The target is a sigma factor-like helix-turn-helix DNA-binding protein from Enterobacterales.

Target sequence: MFDPSITERLEGAFPELSKKQLEVSTLYALGASYDVIAESCHLSPSTVKTYLKRSTKSLNLESNDALRTAILLRSFLLVINK

Starting nanobody, numbered sequentially along the chain: EVQLLESGGGEVQPGGSLRLSCAASGFTFSSYNMHWYRQAPGKQREWVSTITKGGLTLYAESVKGRFTISRDNAKNTLYLQMSSLRAEDTAVYYCARKISDDTPAFVWGQGTLVTVKP

Predicted structure:
Amino acid sequence: MFDPSITERLEGAFPELSKKQLEVSTLYALGASYDVIAESCHLSPSTVKTYLKRSTKSLNLESNDALRTAILLRSFLLVINK
Amino acid sequence: EVQLLESGGGEVQPGGSLRLSCAASGFTFSSYNMHWYRQAPGKQREWVSTITKGGLTLYAESVKGRFTISRDNAKNTLYLQMSSLRAEDTAVYYCARKISDDTPAFVWGQGTLVTVKP
């Protein structure tokens, strides 16, 4: 899990997502498998798929690949423009 | 009841400045992250900026360096100082608070229109 200062930045940068959607989507964007995400978040792999679909919808995106790109781009820009 | 009321919109020339305000009521303002969104005609609402309850400020890349978000917790007011305005900044600007951490839903203000003339 992320430390509180990173969590504050992520929650502020992605207010369109619930806390659980953000947790799942961030791990997905970092390349974690569904099984790894499920273990880390205490969910089933099918529930992970559901969270990713809802996250994609909440950000008005068309695919999990677009979700990964959006998470990385917005998070990366926050880091370099600190 | 939670209420958010934006003001300060108007018409400006490119390169101009405006300051938007959002008066908040019905909740403990200092305990919530606050957000600005905008919606251009025919487009979906997009995130502009966040100020967290801890005072951290975050900006969409398209507005970074030109917009400044701030809050006055004593006055229950959220601000957006906009400068170096461009035609693409034309939109209705919305003040927003999340309903809760468990949902992707917001309480929205009514919006204030910003028009940057070509």

Every structure and every effect on binding described here comes from computation, not from experiment.

The first candidate makes two CDR3 substitutions, K98S and T103A, and ranks far worse than the starting design, which remains the baseline. K98 lies against target P15 and hydrogen-bonds to the backbone of P15 and L17, whereas T103 only grazes target S18. The variant cannot be placed reliably. Serine is probably too short to reach that backbone, though the two changes are not tested separately.

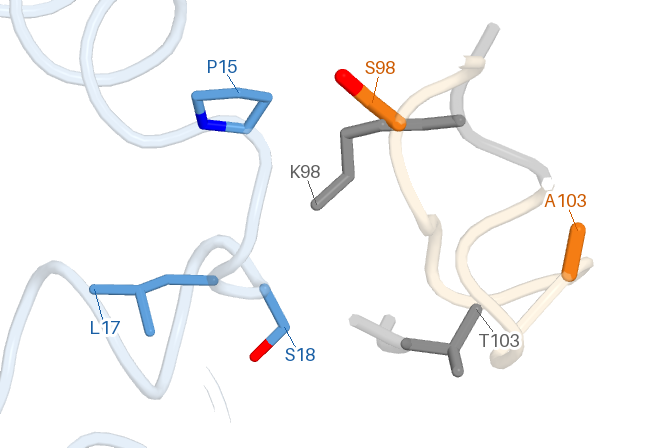
K98S and T103A beside target P15, L17 and S18, with old side chains in gray, new ones in orange and target residues in blue. These views use one predicted model apiece and draw its polar contacts as dashes; the discussion ignores those that don't recur across predictions.

With D101S and P104N, also in CDR3, predicted affinity increases. Position 101 gives up its packing against target K19 but keeps the main-chain hydrogen bond to it. P104 simply rests on target L17, while the asparagine amide hydrogen-bonds to the target's E16 backbone and to Q21. These new bonds may explain the gain, as may removing a negative charge near target E11. Both substitutions enter the baseline.

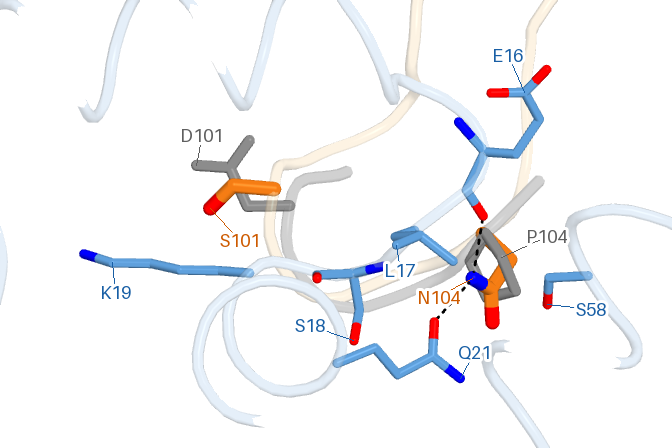
P104N and D101S with target E16, L17, S18, K19, Q21 and S58.

Combining L56D and T57L in CDR2 with F106H in CDR3 gives a candidate that ranks better. L56 lies against two charged target residues, E8 and R9; aspartate instead forms a salt bridge with R9 and contacts target L78. L57 just brushes target N81, and H106 keeps the phenylalanine's contact with target P15 but not with E16. Among several shifts elsewhere, binder K53 pairs with target E8 and binder Q44 loses its hydrogen bond to target N60. Charge matching is a plausible source of the gain, and all three substitutions are carried forward.

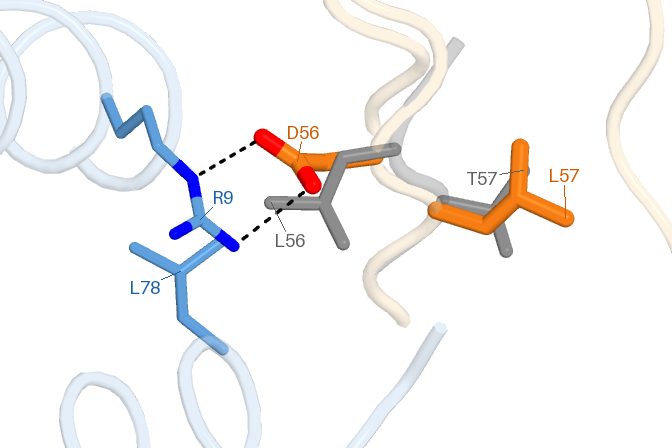
L56D and T57L near target R9 and L78, with the old binder laid onto the new pose.

D56T on its own decreases predicted affinity. Threonine is polar but uncharged, and it only skims target R9 and L78, so the salt bridge goes and the packing loosens. This single change suggests that the carboxylate contributes, and D56 stays.

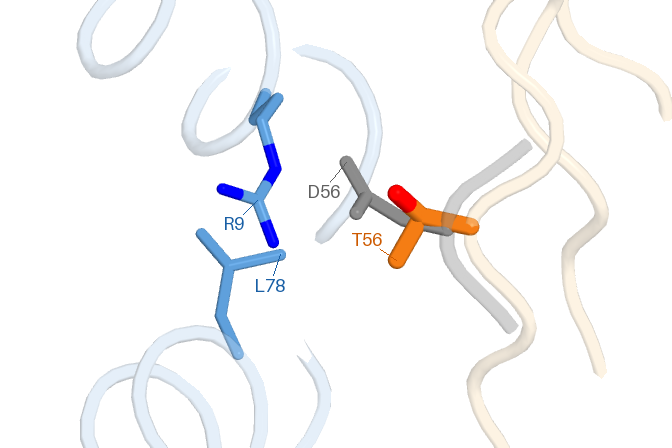
D56T with target R9 and L78.

In CDR1, N33T with H35W ranks far worse. Position 33 loses a marginal contact with target G12. The tryptophan keeps the histidine's contact with target P15 and adds both packing on G12 and a hydrogen bond to its backbone. Other contacts rearrange, however: binder T52 leaves G12, and binder K53 loses its salt bridge to target E8. The bulky ring may disturb the seating of CDR2, but the contacts do not clearly account for so large a drop.

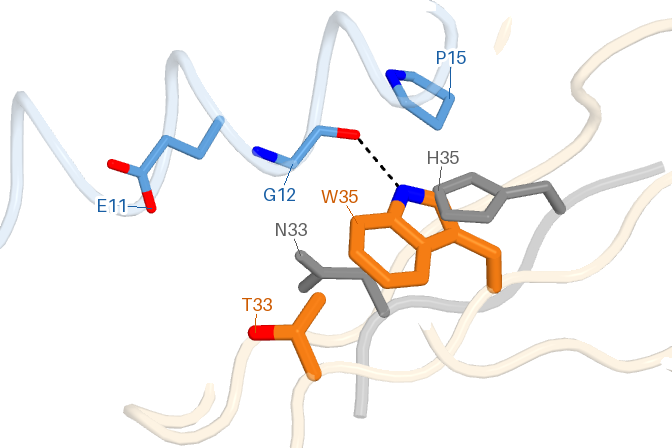
H35W and N33T beside target E11, G12 and P15.

The next candidate carries H35V, K53N and N104S, and predicted affinity decreases sharply. Each replaces a working side chain. In the baseline, H35 meets target P15, K53 pairs with target E8, and N104 now lies on target L17 while hydrogen-bonding to the E16 backbone and S58. All three replacements are shorter, but without a trustworthy model of the complex the loss cannot be apportioned.

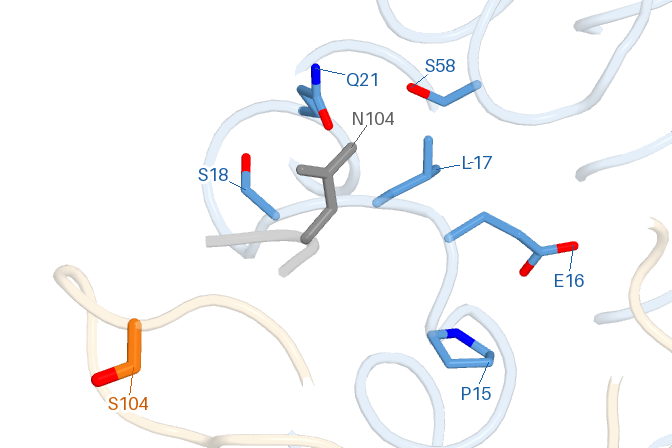
N104S among target P15, E16, L17, S18, Q21 and S58, with the variant laid onto the earlier design's pose.

D56Y together with L58D ranks far worse. Tyrosine removes the charge that pairs with target R9, and aspartate puts a carboxylate where L58 nestles against target A13 and L78. No convincing binding mode emerges. Burying a charge against nonpolar side chains is usually costly, and here it probably compounds the loss of the salt bridge.

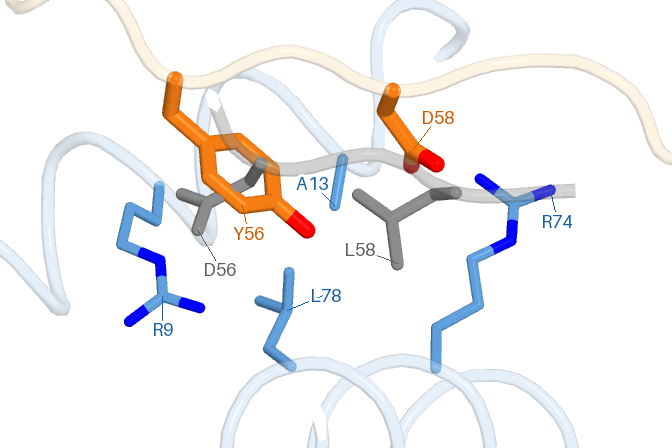
D56Y and L58D with target R9, A13, R74 and L78.

Pairing T50L in CDR2 with N104D in CDR3 brings a large decrease in predicted affinity. T50 makes only glancing contact with target G12 and P15, and leucine may crowd that spot. Aspartate has the shape of N104 but lacks its amide hydrogens, so it cannot donate a bond to a carbonyl such as that of target E16. Both explanations are tentative, since the variant's placement is uncertain.

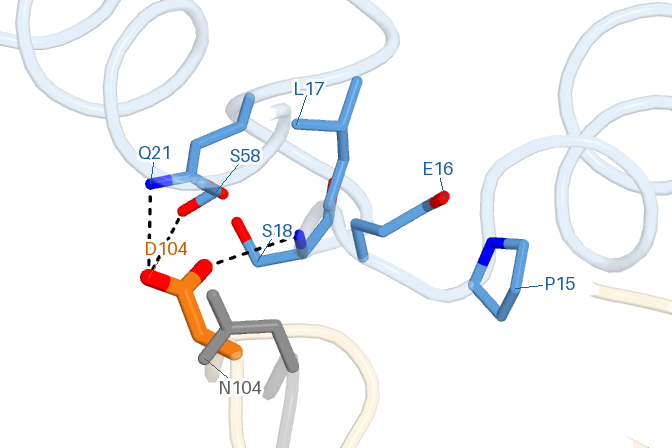
N104D beside target P15, E16, L17, S18, Q21 and S58.

A candidate with D56T, L57M and N104D ranks far worse. D104 still sits on target L17, but the hydrogen bonds to the target's E16 backbone and S58 are gone. T56 touches target R9 without a salt bridge, and M57 has no lasting contact. The drop exceeds that of D56T alone, which points toward the missing amide at 104 without isolating it.

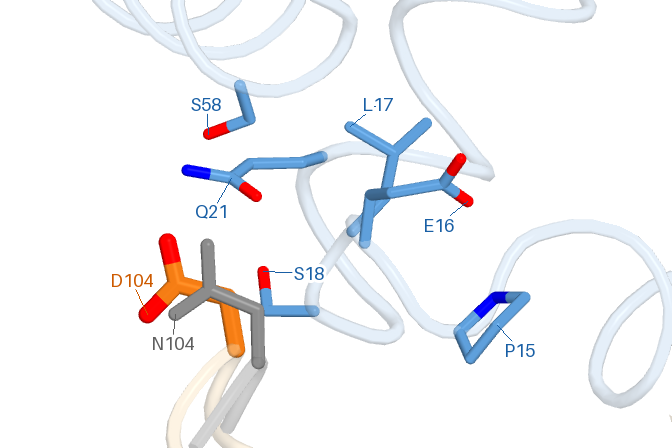
N104D in this candidate, with target P15, E16, L17, S18, Q21 and S58.

L57P leaves predicted affinity essentially unchanged. The leucine's faint contact with target N81 disappears. Both CDR2 salt bridges also drop out of the model, while binder W47 gains contact with target A13 and binder T50 bonds to the target's G12 backbone. These shifts may offset one another, a caution against treating any one salt bridge as indispensable. The baseline keeps L57.

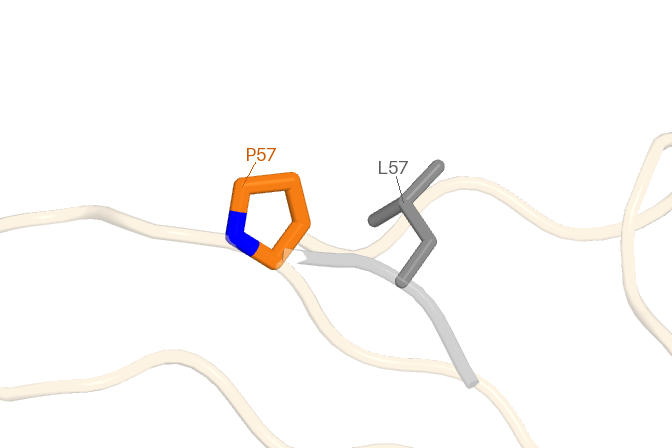
L57P, with no target residue near enough to be drawn.

Removing that side chain with L57G gives about the same rank as the baseline. Binder K53 loses target E8 and binder D56 slips off target L78, while W47 and T50 of the binder again pick up target A13 and G12. Since leucine, proline and glycine fare alike, the side chain at 57 seems to matter little. The substitution is not retained.

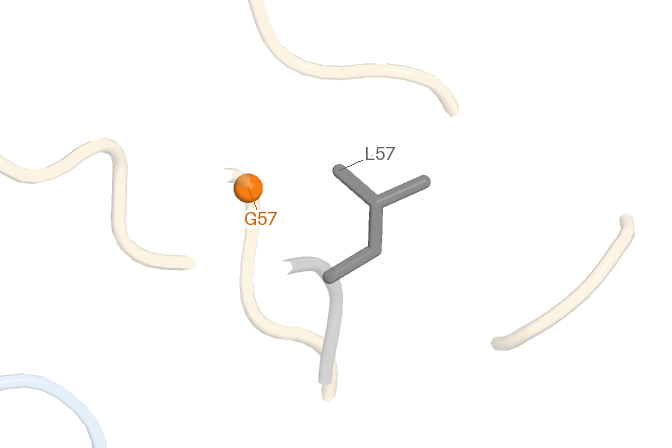
L57G, which has no target residue close enough to show.

One position along, L58V increases predicted affinity. Leucine contacts target A13 and L78; valine keeps A13 and exchanges L78 for R74. The shorter, branched side chain is still hydrophobic and may fit more snugly against these helical residues, perhaps using the aliphatic stem of the arginine. As the sole substitution it earns the credit, and V58 joins the baseline.

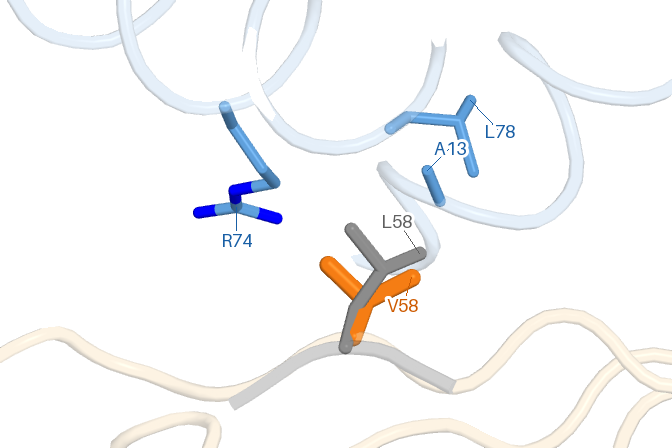
L58V with target A13, R74 and L78.

Changing CDR3 with D102H, T103Q and H106V makes the design rank far worse. D102 and T103 lie at the fringe, both just reaching target S18, while H106 rests against target P15. The variant has no dependable docked structure. Losing the ring against that proline is a reasonable suspect, although larger residues at 102 and 103 could also reshape the binder's loop.

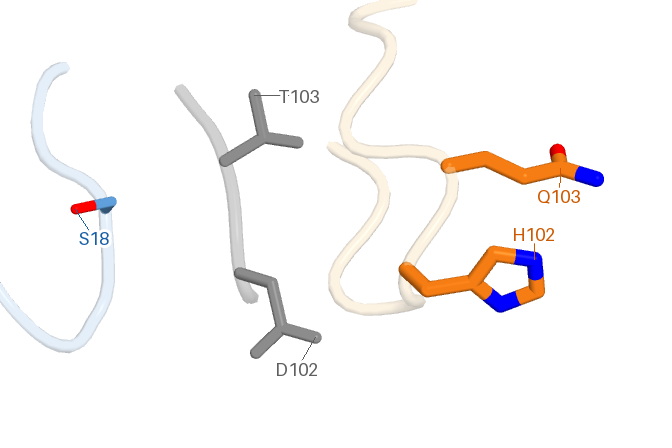
D102H and T103Q near target S18, with the variant laid onto the earlier design's pose.

With H35I, K98F and N104S, predicted affinity decreases steeply. H35 and K98 both touch target P15, and K98 and N104 bond to the target backbone at L17 and E16, respectively. The phenylalanine side chain cannot donate such a bond, and serine has less reach than asparagine. The complex is too uncertain to inspect, but the nanobody has probably lost much of its hold on this target loop.

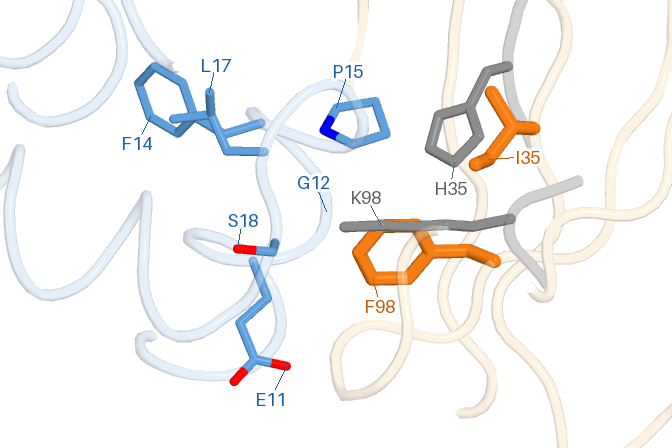
K98F and H35I with target E11, G12, F14, P15, L17 and S18.

S101T makes no appreciable difference to the ranking. Threonine keeps the same main-chain hydrogen bond with target K19, as one would expect of a bond that uses neither side chain. Binder K98 regains a bond to the target's P15 backbone, with no evident benefit, and serine remains in the baseline.

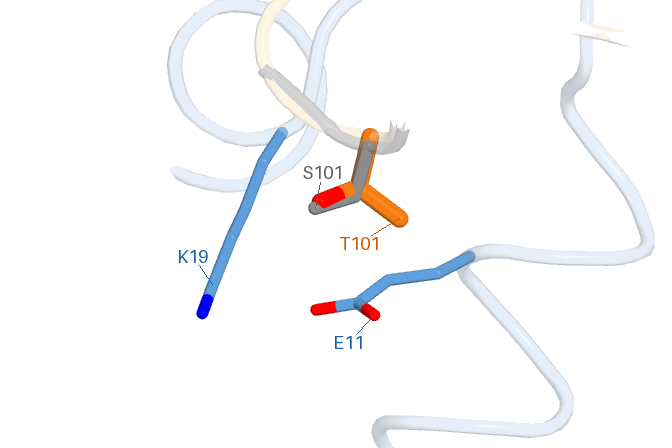
S101T beside target E11 and K19.

The combination of D56F, K98Y and S101E ranks far worse. Aromatic rings replace both the aspartate that pairs with target R9 and the lysine that bonds to the target's L17 backbone, while glutamate brings negative charge toward target E11. Any of these could hurt, and no reliable pose is available to distinguish them.

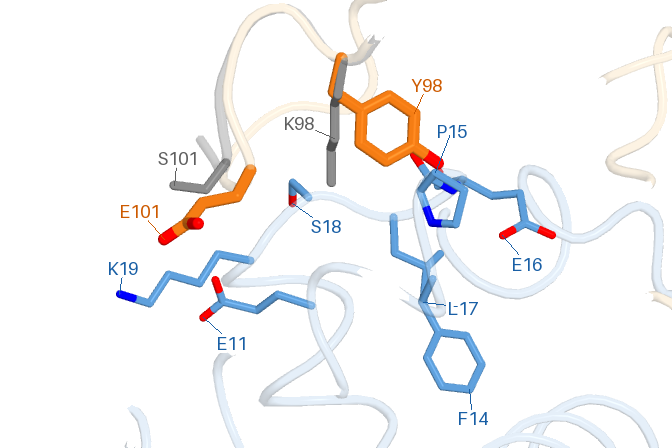
K98Y and S101E near target E11 and F14 through K19, with the variant laid onto the earlier design's pose.

For D56W with D102Q, predicted affinity decreases. Tryptophan spreads over target S5, E8 and R9 but cannot form the aspartate's salt bridge. Binder K53 also loses target E8, and binder V58 loses target R74. Q102 grazes target S18 just as D102 does, so position 56 is the likelier cause: broader packing seems a poor exchange for charge pairing on this helix.

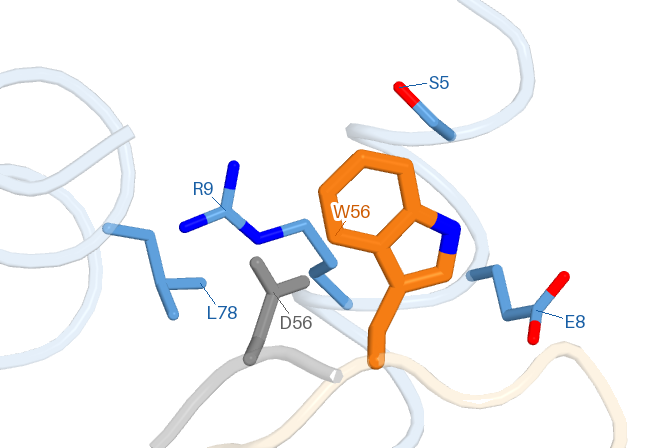
D56W with target S5, E8, R9 and L78.

A candidate that joins A105D to two reversions, S101D and H106F, ranks far worse. D101 keeps the main-chain bond to target K19 but places its carboxylate close to target E11. D105 makes no persistent contact, and F106 lies on target P15 as histidine does. Repulsion from a more acidic CDR3 is a plausible reading, though binder N104 also comes off target L17 and no substitution is isolated.

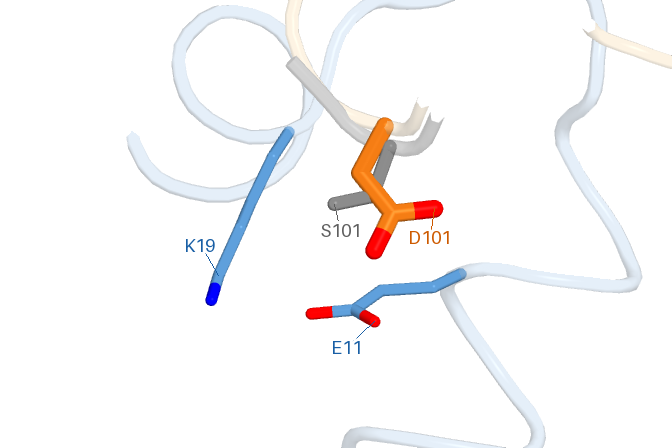
S101D with target E11 and K19.

The best design overall is the baseline reached with L58V. It carries L56D, T57L, L58V, D101S, P104N and F106H and ranks far better than the start, with a moderately confident predicted interface.

Final sequence: EVQLLESGGGEVQPGGSLRLSCAASGFTFSSYNMHWYRQAPGKQREWVSTITKGGDLVYAESVKGRFTISRDNAKNTLYLQMSSLRAEDTAVYYCARKISSDTNAHVWGQGTLVTVKP

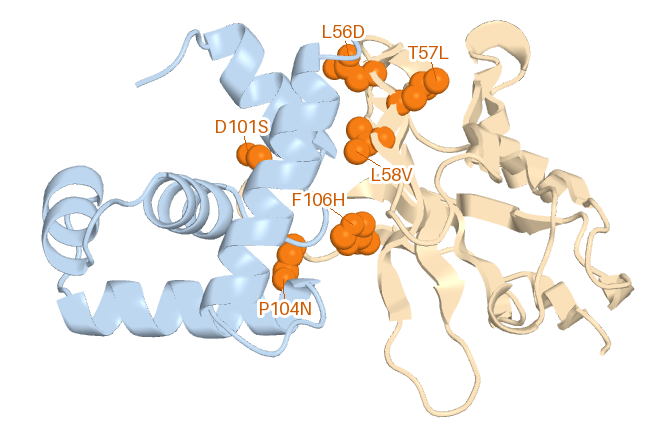
The whole final complex, with the target in pale blue, the binder in pale orange and side chains that differ from the start as orange spheres.

The predictions favor a binder that surrounds target P15 and offers hydrogen bonds to the loop backbone just after it. Binder H35, W47, K98 and H106 supply the packing, while the long lysine at 98 and the amide at 104 supply donors. Every candidate that replaces H35, K98 or N104 ranks far worse, although always alongside other substitutions. Position 101 holds target K19 through its main chain, and a small neutral residue, serine or threonine, suits it.

Against the target's helices, the predictions favor complementary charge and compact nonpolar packing: aspartate at 56 for target R9, lysine at 53 for target E8, and valine at 58 against target A13 and R74. Position 57 tolerates very different side chains. The changes to avoid, on evidence that comes mostly from combined substitutions, are threonine or aromatic residues at 56, tryptophan at 35, short or aromatic residues at 98, and acidic side chains at 58, 101 or 104.